The target is a 4'-phosphopantetheinyl transferase superfamily protein from Mycoplasmatota.

Target sequence: MNIGVDLVELNRFSSKNEKFFKRFMHEEEFAKFSQLNSKNQKIVYAASIWGIKEAMFKADNNYAKFAEFYIQRDENDQFWVHPNFDITISHTGRLLVAIVSKKNK

Starting nanobody, numbered sequentially like the target: EVQLVESGGGVVQPGGSLRLSCVASRIDVELLRVAWYRQTPGNQRDWLATINLLDSQRYADSVKGRFTVSRDNAKNTVYLQMNSLRPEDTALYYCRDFEYDYWGQGTLVTVSS

Modelled complex:
Amino acid sequence: MNIGVDLVELNRFSSKNEKFFKRFMHEEEFAKFSQLNSKNQKIVYAASIWGIKEAMFKADNNYAKFAEFYIQRDENDQFWVHPNFDITISHTGRLLVAIVSKKNK
Amino acid sequence: EVQLVESGGGVVQPGGSLRLSCVASRIDVELLRVAWYRQTPGNQRDWLATINLLDSQRYADSVKGRFTVSRDNAKNTVYLQMNSLRPEDTALYYCRDFEYDYWGQGTLVTVSS
């Protein structure tokens, strides 16, 4: 399957601790997460990383070890980027959706 | 070091049910992404089911509707409930977290008349 989708409830992350986030965040992602100043920014960042990685895993099971790979922002810090996937996110209120599509070879 | 140990295998008749256990030690099971696999001699390990950190479940088509994965944090255990068992479900069953690169001994399930 070339498309993956994940729907995430943002409040599922509000009570989680450092050990939980390290289970799916790459070291570089956790470093950025730790530098965010507000709880809401942390929650949206964590849900974004989780949703994208779940969606990537659904599209390609080779992306199973979430903490071993990372997802970057583009040069303008506006979009999520990965060399092998097109990625889009939308969120409102309590919900975030992540959609990924494997790039053509 | 984190360990996951499988148990609950046995011999059962076709159409029967069995519940396997995957007991975690040295880590709370709620911090694990646990998958169940099975293997017959001479074949690759087949993925069956996954329960993720947020308790979402996924199943292979071959077991969907018959097998259920669940988590019990109080017992630090993940279960695989297997219903409507068939002879082709005979295999050695394994659980693992996706971050660990080893396979345990597994637990044997035999479905025969």
């Amino acid at each position: 399957m070339n498309i993956g989708v994940d729907l995430v409830e943002l409040n599922r992350f509000s009570s989680k601790n450092e050990k939980f986030f390290k289970r799916f965040m790459h070291e570089e992602e956790f470093a950025k997460f730790s530098q965010l100043n507000s709880k809401n920014q942390k929650i949206v960042y964590a849900a974004s990383i989780w949703g994208i990685k779940e969606a990537m895993f659904k599209a390609d099971n080779n992306y199973a070890k979430f903490a071993e790979f990372y997802i970057q922002r583009d040069e303008n810090d506006q979009f999520w980027v990965h060399p092998n996937f097109d990625i889009t996110i939308s969120h409102t209120g309590r919900l975030l959706v992540a959609i990924v599509s494997k790039k053509n070879k | 070091e984190v360990q996951l140990v499988e148990s609950g295998g046995g011999v059962v008749q076709p159409g029967g049910s069995l519940r396997l256990s995957c007991v975690a030690s040295r880590i709370d099971v709620e911090l694990l992404r646990v998958a169940w696999y099975r293997q017959t001699p001479g074949n690759q390990r087949d993925w069956l089911a996954t329960i993720n950190l947020l308790d979402s479940q996924r199943y292979a088509d071959s077991v969907k509707g018959r097998f259920t994965v669940s988590r019990d944090n109080a017992k630090n255990t993940v279960y695989l409930q297997m219903n409507s068992l068939r002879p082709e479900d005979t295999a050695l069953y394994y659980c693992r977290d996706f971050e660990y690169d080893y396979w345990g001994q597994g637990t044997l399930v035999t479905v025969s008349s």

All structures and effects described here come from computational prediction, not measurement, and real binding may differ.

For L54A with R58Y, predicted binding is much lower than for the starting design, our first reference. Binder L54, in CDR2, lies against target R12, F13, F20 and W50 and forms a backbone hydrogen bond with R12, while binder R58 rests on target K58. The mutant cannot be placed reliably on the target. Alanine probably fills too little of the aromatic patch, but the two replacements come together, so neither can be blamed alone.

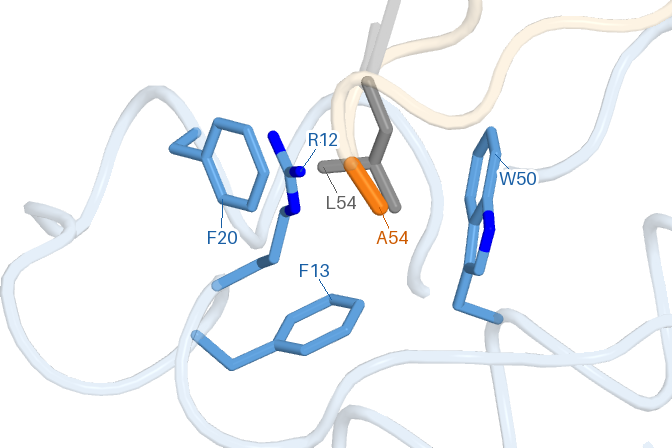
L54A beside target R12, F13, F20 and W50, with the old side chain in gray, the new one in orange and target residues in blue. Throughout, dashed lines are the polar contacts of just the one model drawn; the text goes by what most predictions agree on, which may be fewer bonds.

The predicted effect of R33Y on binding is favorable. In CDR1, the arginine hydrogen-bonds to the backbone of target A64 and touches F66. Tyrosine gives up that bond, but lies against target W50, E54, F57 and F66 and hydrogen-bonds to E54. The likely lesson is that an aromatic site containing a carboxylate suits a ring with a polar tip. This mutant becomes the reference.

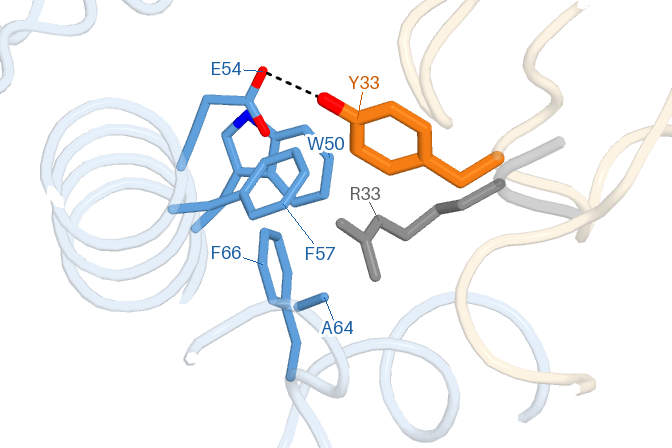
R33Y with target W50, E54, F57, A64 and F66.

Carrying L31F, the binder is expected to bind worse than the reference. Both leucine and phenylalanine at this CDR1 position contact target K19, F20 and R23, and both keep a backbone hydrogen bond to R23. The contacts therefore do not explain the decline, though the rigid ring may fit less comfortably. We keep L31.

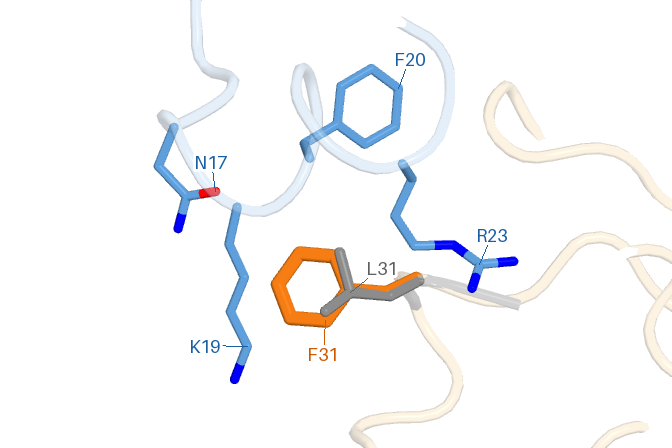
L31F with target N17, K19, F20 and R23.

The computed consequence of E30I with L54S is greatly weakened binding, and the mutant has no dependable bound position. Binder E30, in CDR1, has no lasting contact with the target, whereas L54 covers target F13, F20 and W50. That makes the small, polar serine the likelier cause, although this pair does not isolate it. Both replacements are dropped.

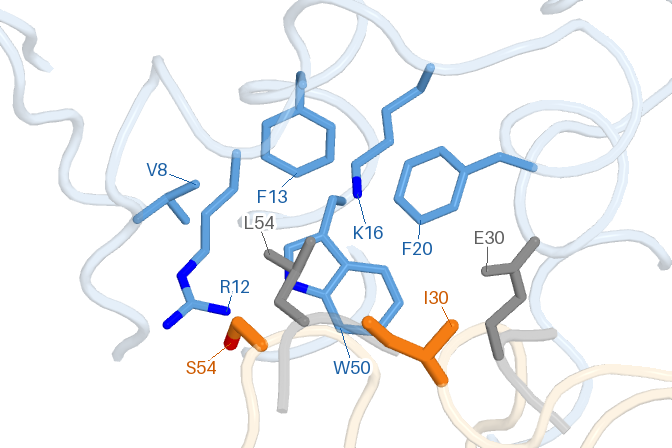
L54S and E30I, with target V8, R12, F13, K16, F20 and W50.

For L54D with D55R, predicted binding is again far lower, and the complex is too uncertain to read new contacts from. Binder D55 only grazes target R12, and an arginine there could repel it. Aspartate at 54 would bring a charge against the aromatic rings that leucine covers, a costly place to shed water. Either may contribute, and the reference stands.

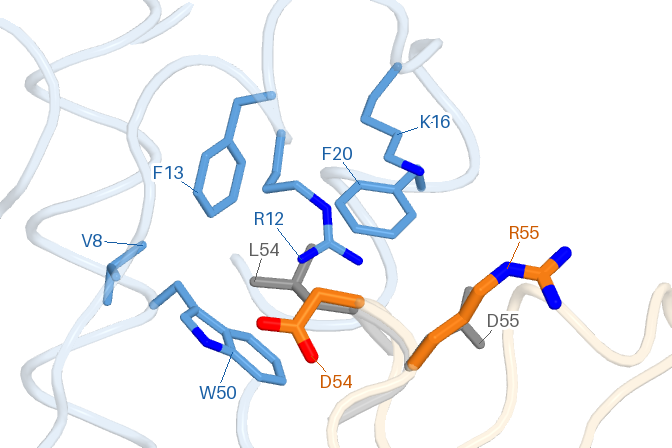
L54D and D55R laid onto the earlier design's pose, with target V8, R12, F13, K16, F20 and W50.

The modelled effect of Y33D on binding is severely detrimental, leaving no trustworthy placement. Aspartate lacks the ring that meets target W50, F57 and F66, and it would put a negative charge near target E54, the tyrosine's hydrogen-bond partner. Arginine and tyrosine are both large and can donate hydrogen bonds, so a short acid is plausibly wrong in both size and charge. Y33 stays.

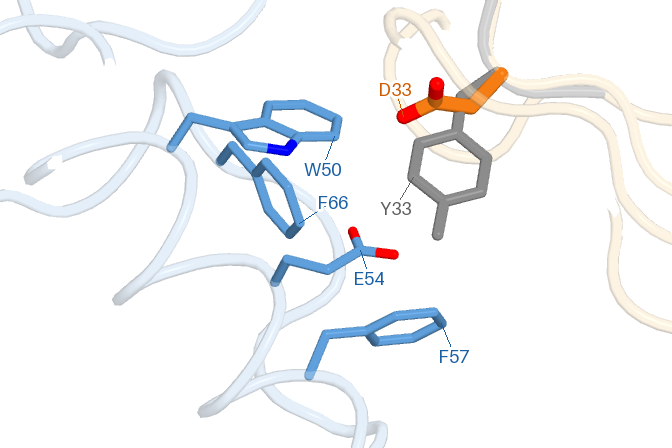
Y33D laid onto the earlier design's pose, with target W50, E54, F57 and F66.

Carrying F98Y and E99F, the binder is predicted to bind better than the reference. In CDR3, binder F98 rests on target F57, and tyrosine keeps this contact while also reaching A64. Binder E99 sits near the like charge of target E68. Phenylalanine removes that pairing and lies against target R23 and F66.

The neighbors adjust too: binder Y100 comes to rest on target R23, while the salt bridges from binder D97 to target R23 and from binder D101 to target K65 disappear. New packing and relief of repulsion seem to outweigh these losses, but the credit belongs to the pair. Both replacements enter the reference.

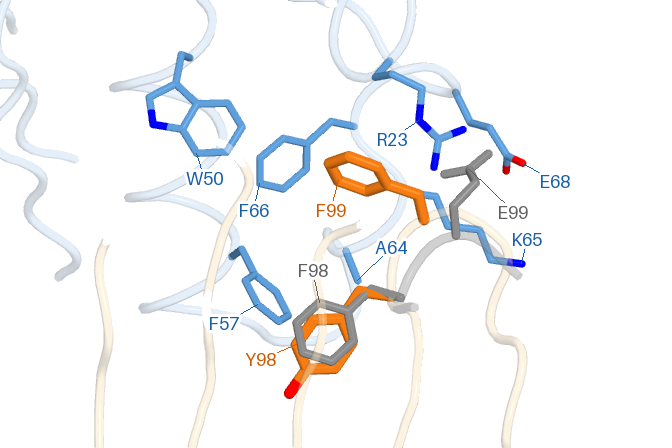
F98Y and E99F with target R23, W50, F57, A64, K65, F66 and E68.

The expected consequence of Y100D is strengthened binding. Where the CDR3 tyrosine simply leans on target R23, aspartate forms a salt bridge with it, and binder D97 recovers its own bridge to the same arginine. An arginine's guanidinium group can engage more than one carboxylate, and here it appears to prefer them to a ring. D100 is carried forward in the new reference.

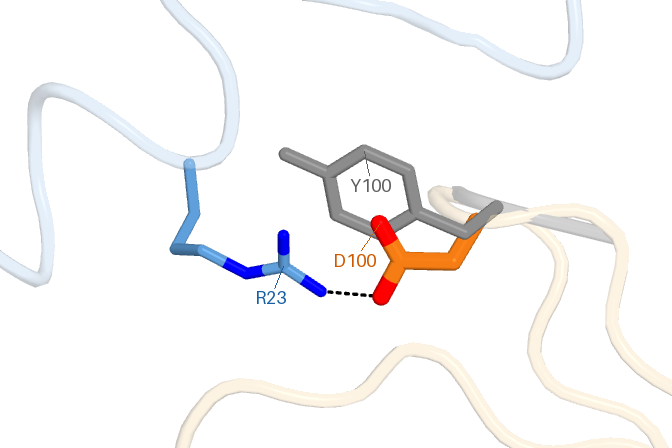
Y100D with target R23.

For S56D, predicted binding holds about steady. The CDR2 serine has no consistent partner on the target, while aspartate makes a salt bridge with target R12. A new bridge need not bring a gain, perhaps because exposed charges are already well served by water. The reference keeps S56.

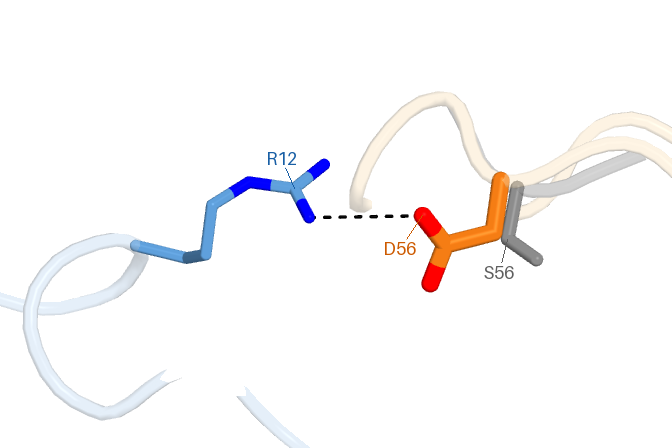
S56D with target R12.

The computed effect of V34I together with S56D is roughly neutral. Binder D56 again pairs with target R12, and neither valine nor isoleucine at 34, in CDR1, holds a contact with the target. The extra methylene adds nothing evident to S56D alone, and the pair is not adopted.

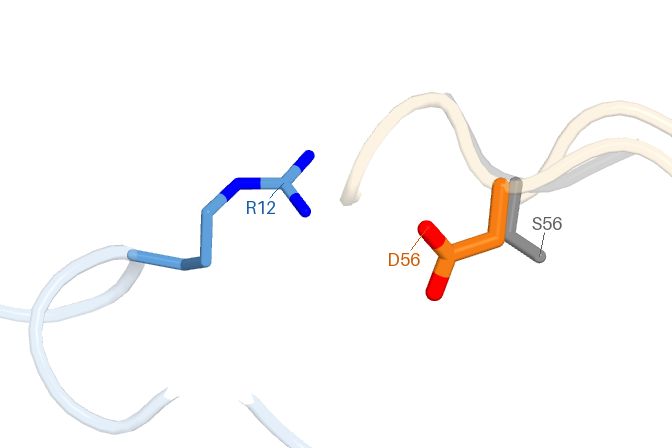
S56D, from the mutant that also carries V34I, with target R12.

Carrying D100W, the binder is expected to bind far worse than the reference. The salt bridge from binder position 100 to target R23 is lost, and the bulky indole hardly reaches the arginine. Aspartate thus outperforms both tyrosine and tryptophan, suggesting that charge matters more here than aromatic surface. D100 remains.

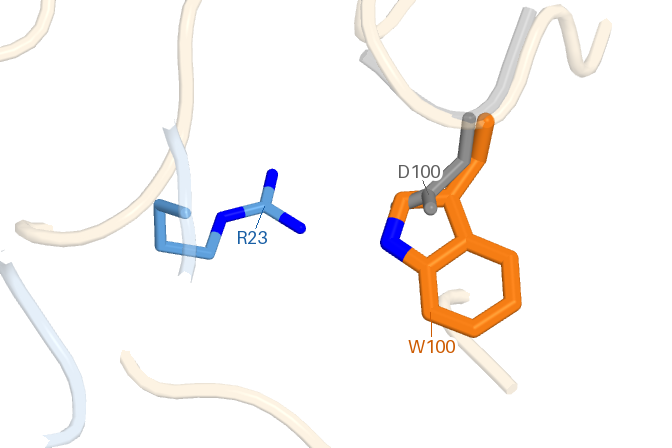
D100W with target R23.

The predicted consequence of E30S is essentially preserved binding. Neither side chain engages the target in a sustained way, so the charge at binder position 30 looks dispensable. This fits the suspicion that L54S drove the loss when paired with E30I, although serine is no direct test of isoleucine. The reference is unchanged.

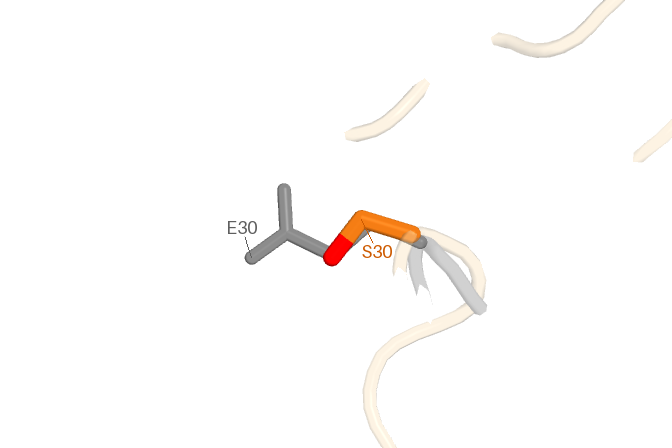
E30S, with no target residue close enough to be drawn.

For N52V, modelled binding is far lower, and no convincing complex emerges. Binder N52, in CDR2, sits against target W50 and hydrogen-bonds to target E54. Valine is similar in size, but it branches close to the backbone and has no polar group. It would probably crowd the site or deprive the carboxylate of a partner. We keep N52.

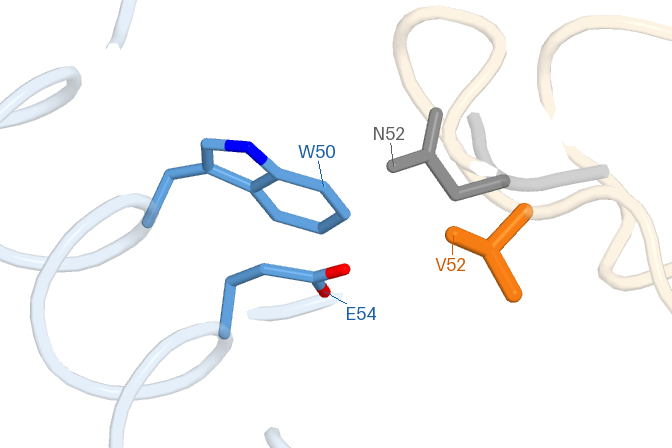
N52V with target W50 and E54.

The expected effect of V34I alone is about neutral. As before, binder position 34 has no stable contact with the target in either form, so this conservative replacement has little to act on. V34 stays in the reference.

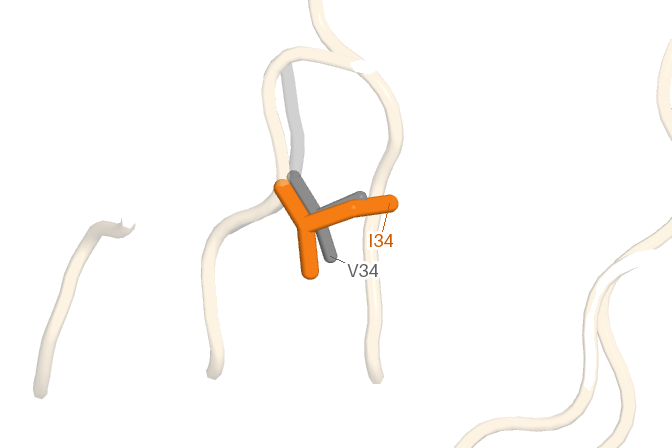
V34I, with no target residue near enough to be drawn.

Carrying L54I, the binder is predicted to bind much like the reference. Isoleucine retains the backbone hydrogen bond to target R12 and the packing against F13 and W50. It trades contact with target F20 for contact with R12, while binder L53 gains a contact with target F24. Compare the mutants containing alanine, serine or aspartate at 54: hydrophobic bulk seems to matter more than exact shape, though each of those carries a second replacement. With no clear gain, L54 stays.

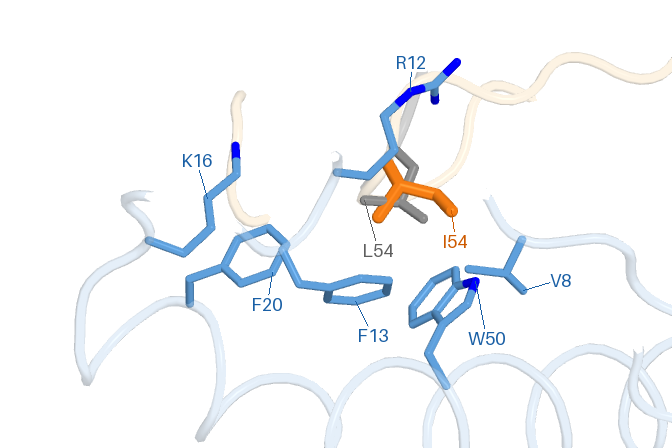
L54I with target V8, R12, F13, K16, F20 and W50.

The computed consequence of D55G is largely preserved binding. The aspartate's glancing contact with target R12 vanishes, and glycine offers nothing in its place. Losing this acid is therefore unlikely, by itself, to explain the result for L54D with D55R, although the added arginine could still matter there. The replacement is not kept.

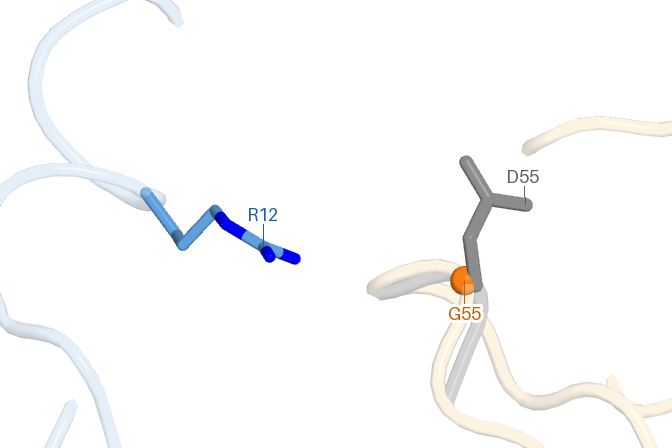
D55G with target R12.

For L32I, predicted binding is about the same. Leucine and isoleucine at this CDR1 position each just brush target R23, so moving the branch point changes little at the interface. The reference keeps L32.

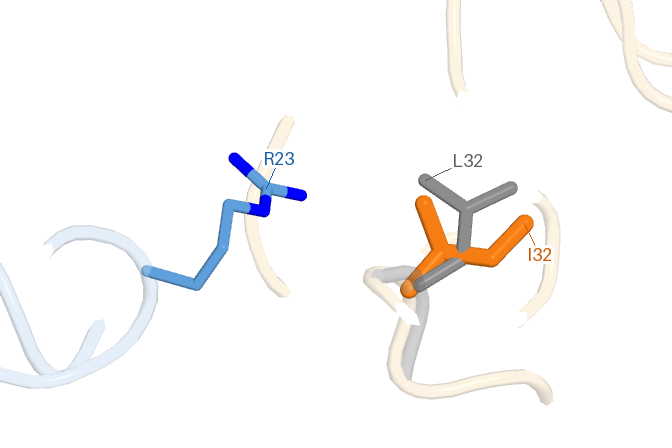
L32I with target R23.

The best design overall is the reference reached with Y100D, which carries R33Y, F98Y, E99F and Y100D. It is predicted to bind far better than the starting nanobody, and its interface is modelled with confidence.

Final sequence: EVQLVESGGGVVQPGGSLRLSCVASRIDVELLYVAWYRQTPGNQRDWLATINLLDSQRYADSVKGRFTVSRDNAKNTVYLQMNSLRPEDTALYYCRDYFDDYWGQGTLVTVSS

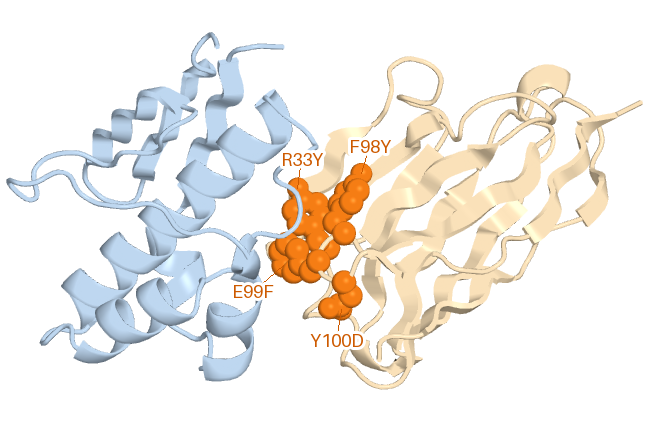
The whole final complex, with the target in pale blue, the binder in pale orange and the side chains that differ from the start as orange spheres.

The predictions favor a binder that covers the target's largely helical, aromatic surface while satisfying the charges within it. Binder position 33 does best with tyrosine, which meets target W50, F57 and F66 and hydrogen-bonds to E54. Position 52 favors asparagine, another partner for target E54. Position 54 takes a sizeable aliphatic side chain, leucine or isoleucine, against target F13 and W50, with binder L53 alongside on target F20 and W50. At position 31, which contacts target K19, F20 and R23, leucine is preferred to phenylalanine.

In CDR3, the predictions favor the aromatic pair Y98 and F99, with the first on target F57 and the second on target R23 and F66, flanked by D97 and D100 forming salt bridges to target R23. Binder I27, R58 and D101 also touch the target, at R23, K58 and K65 respectively, but none is tested alone.

The choices to avoid are aspartate at binder position 33, valine at 52, an aromatic ring at 100 (especially tryptophan), and probably small or charged residues at 54 and an acid at 99 near target E68. Positions 30, 32, 34, 55 and 56 each tolerate a replacement with no clear change in predicted binding, even when it adds a salt bridge to target R12.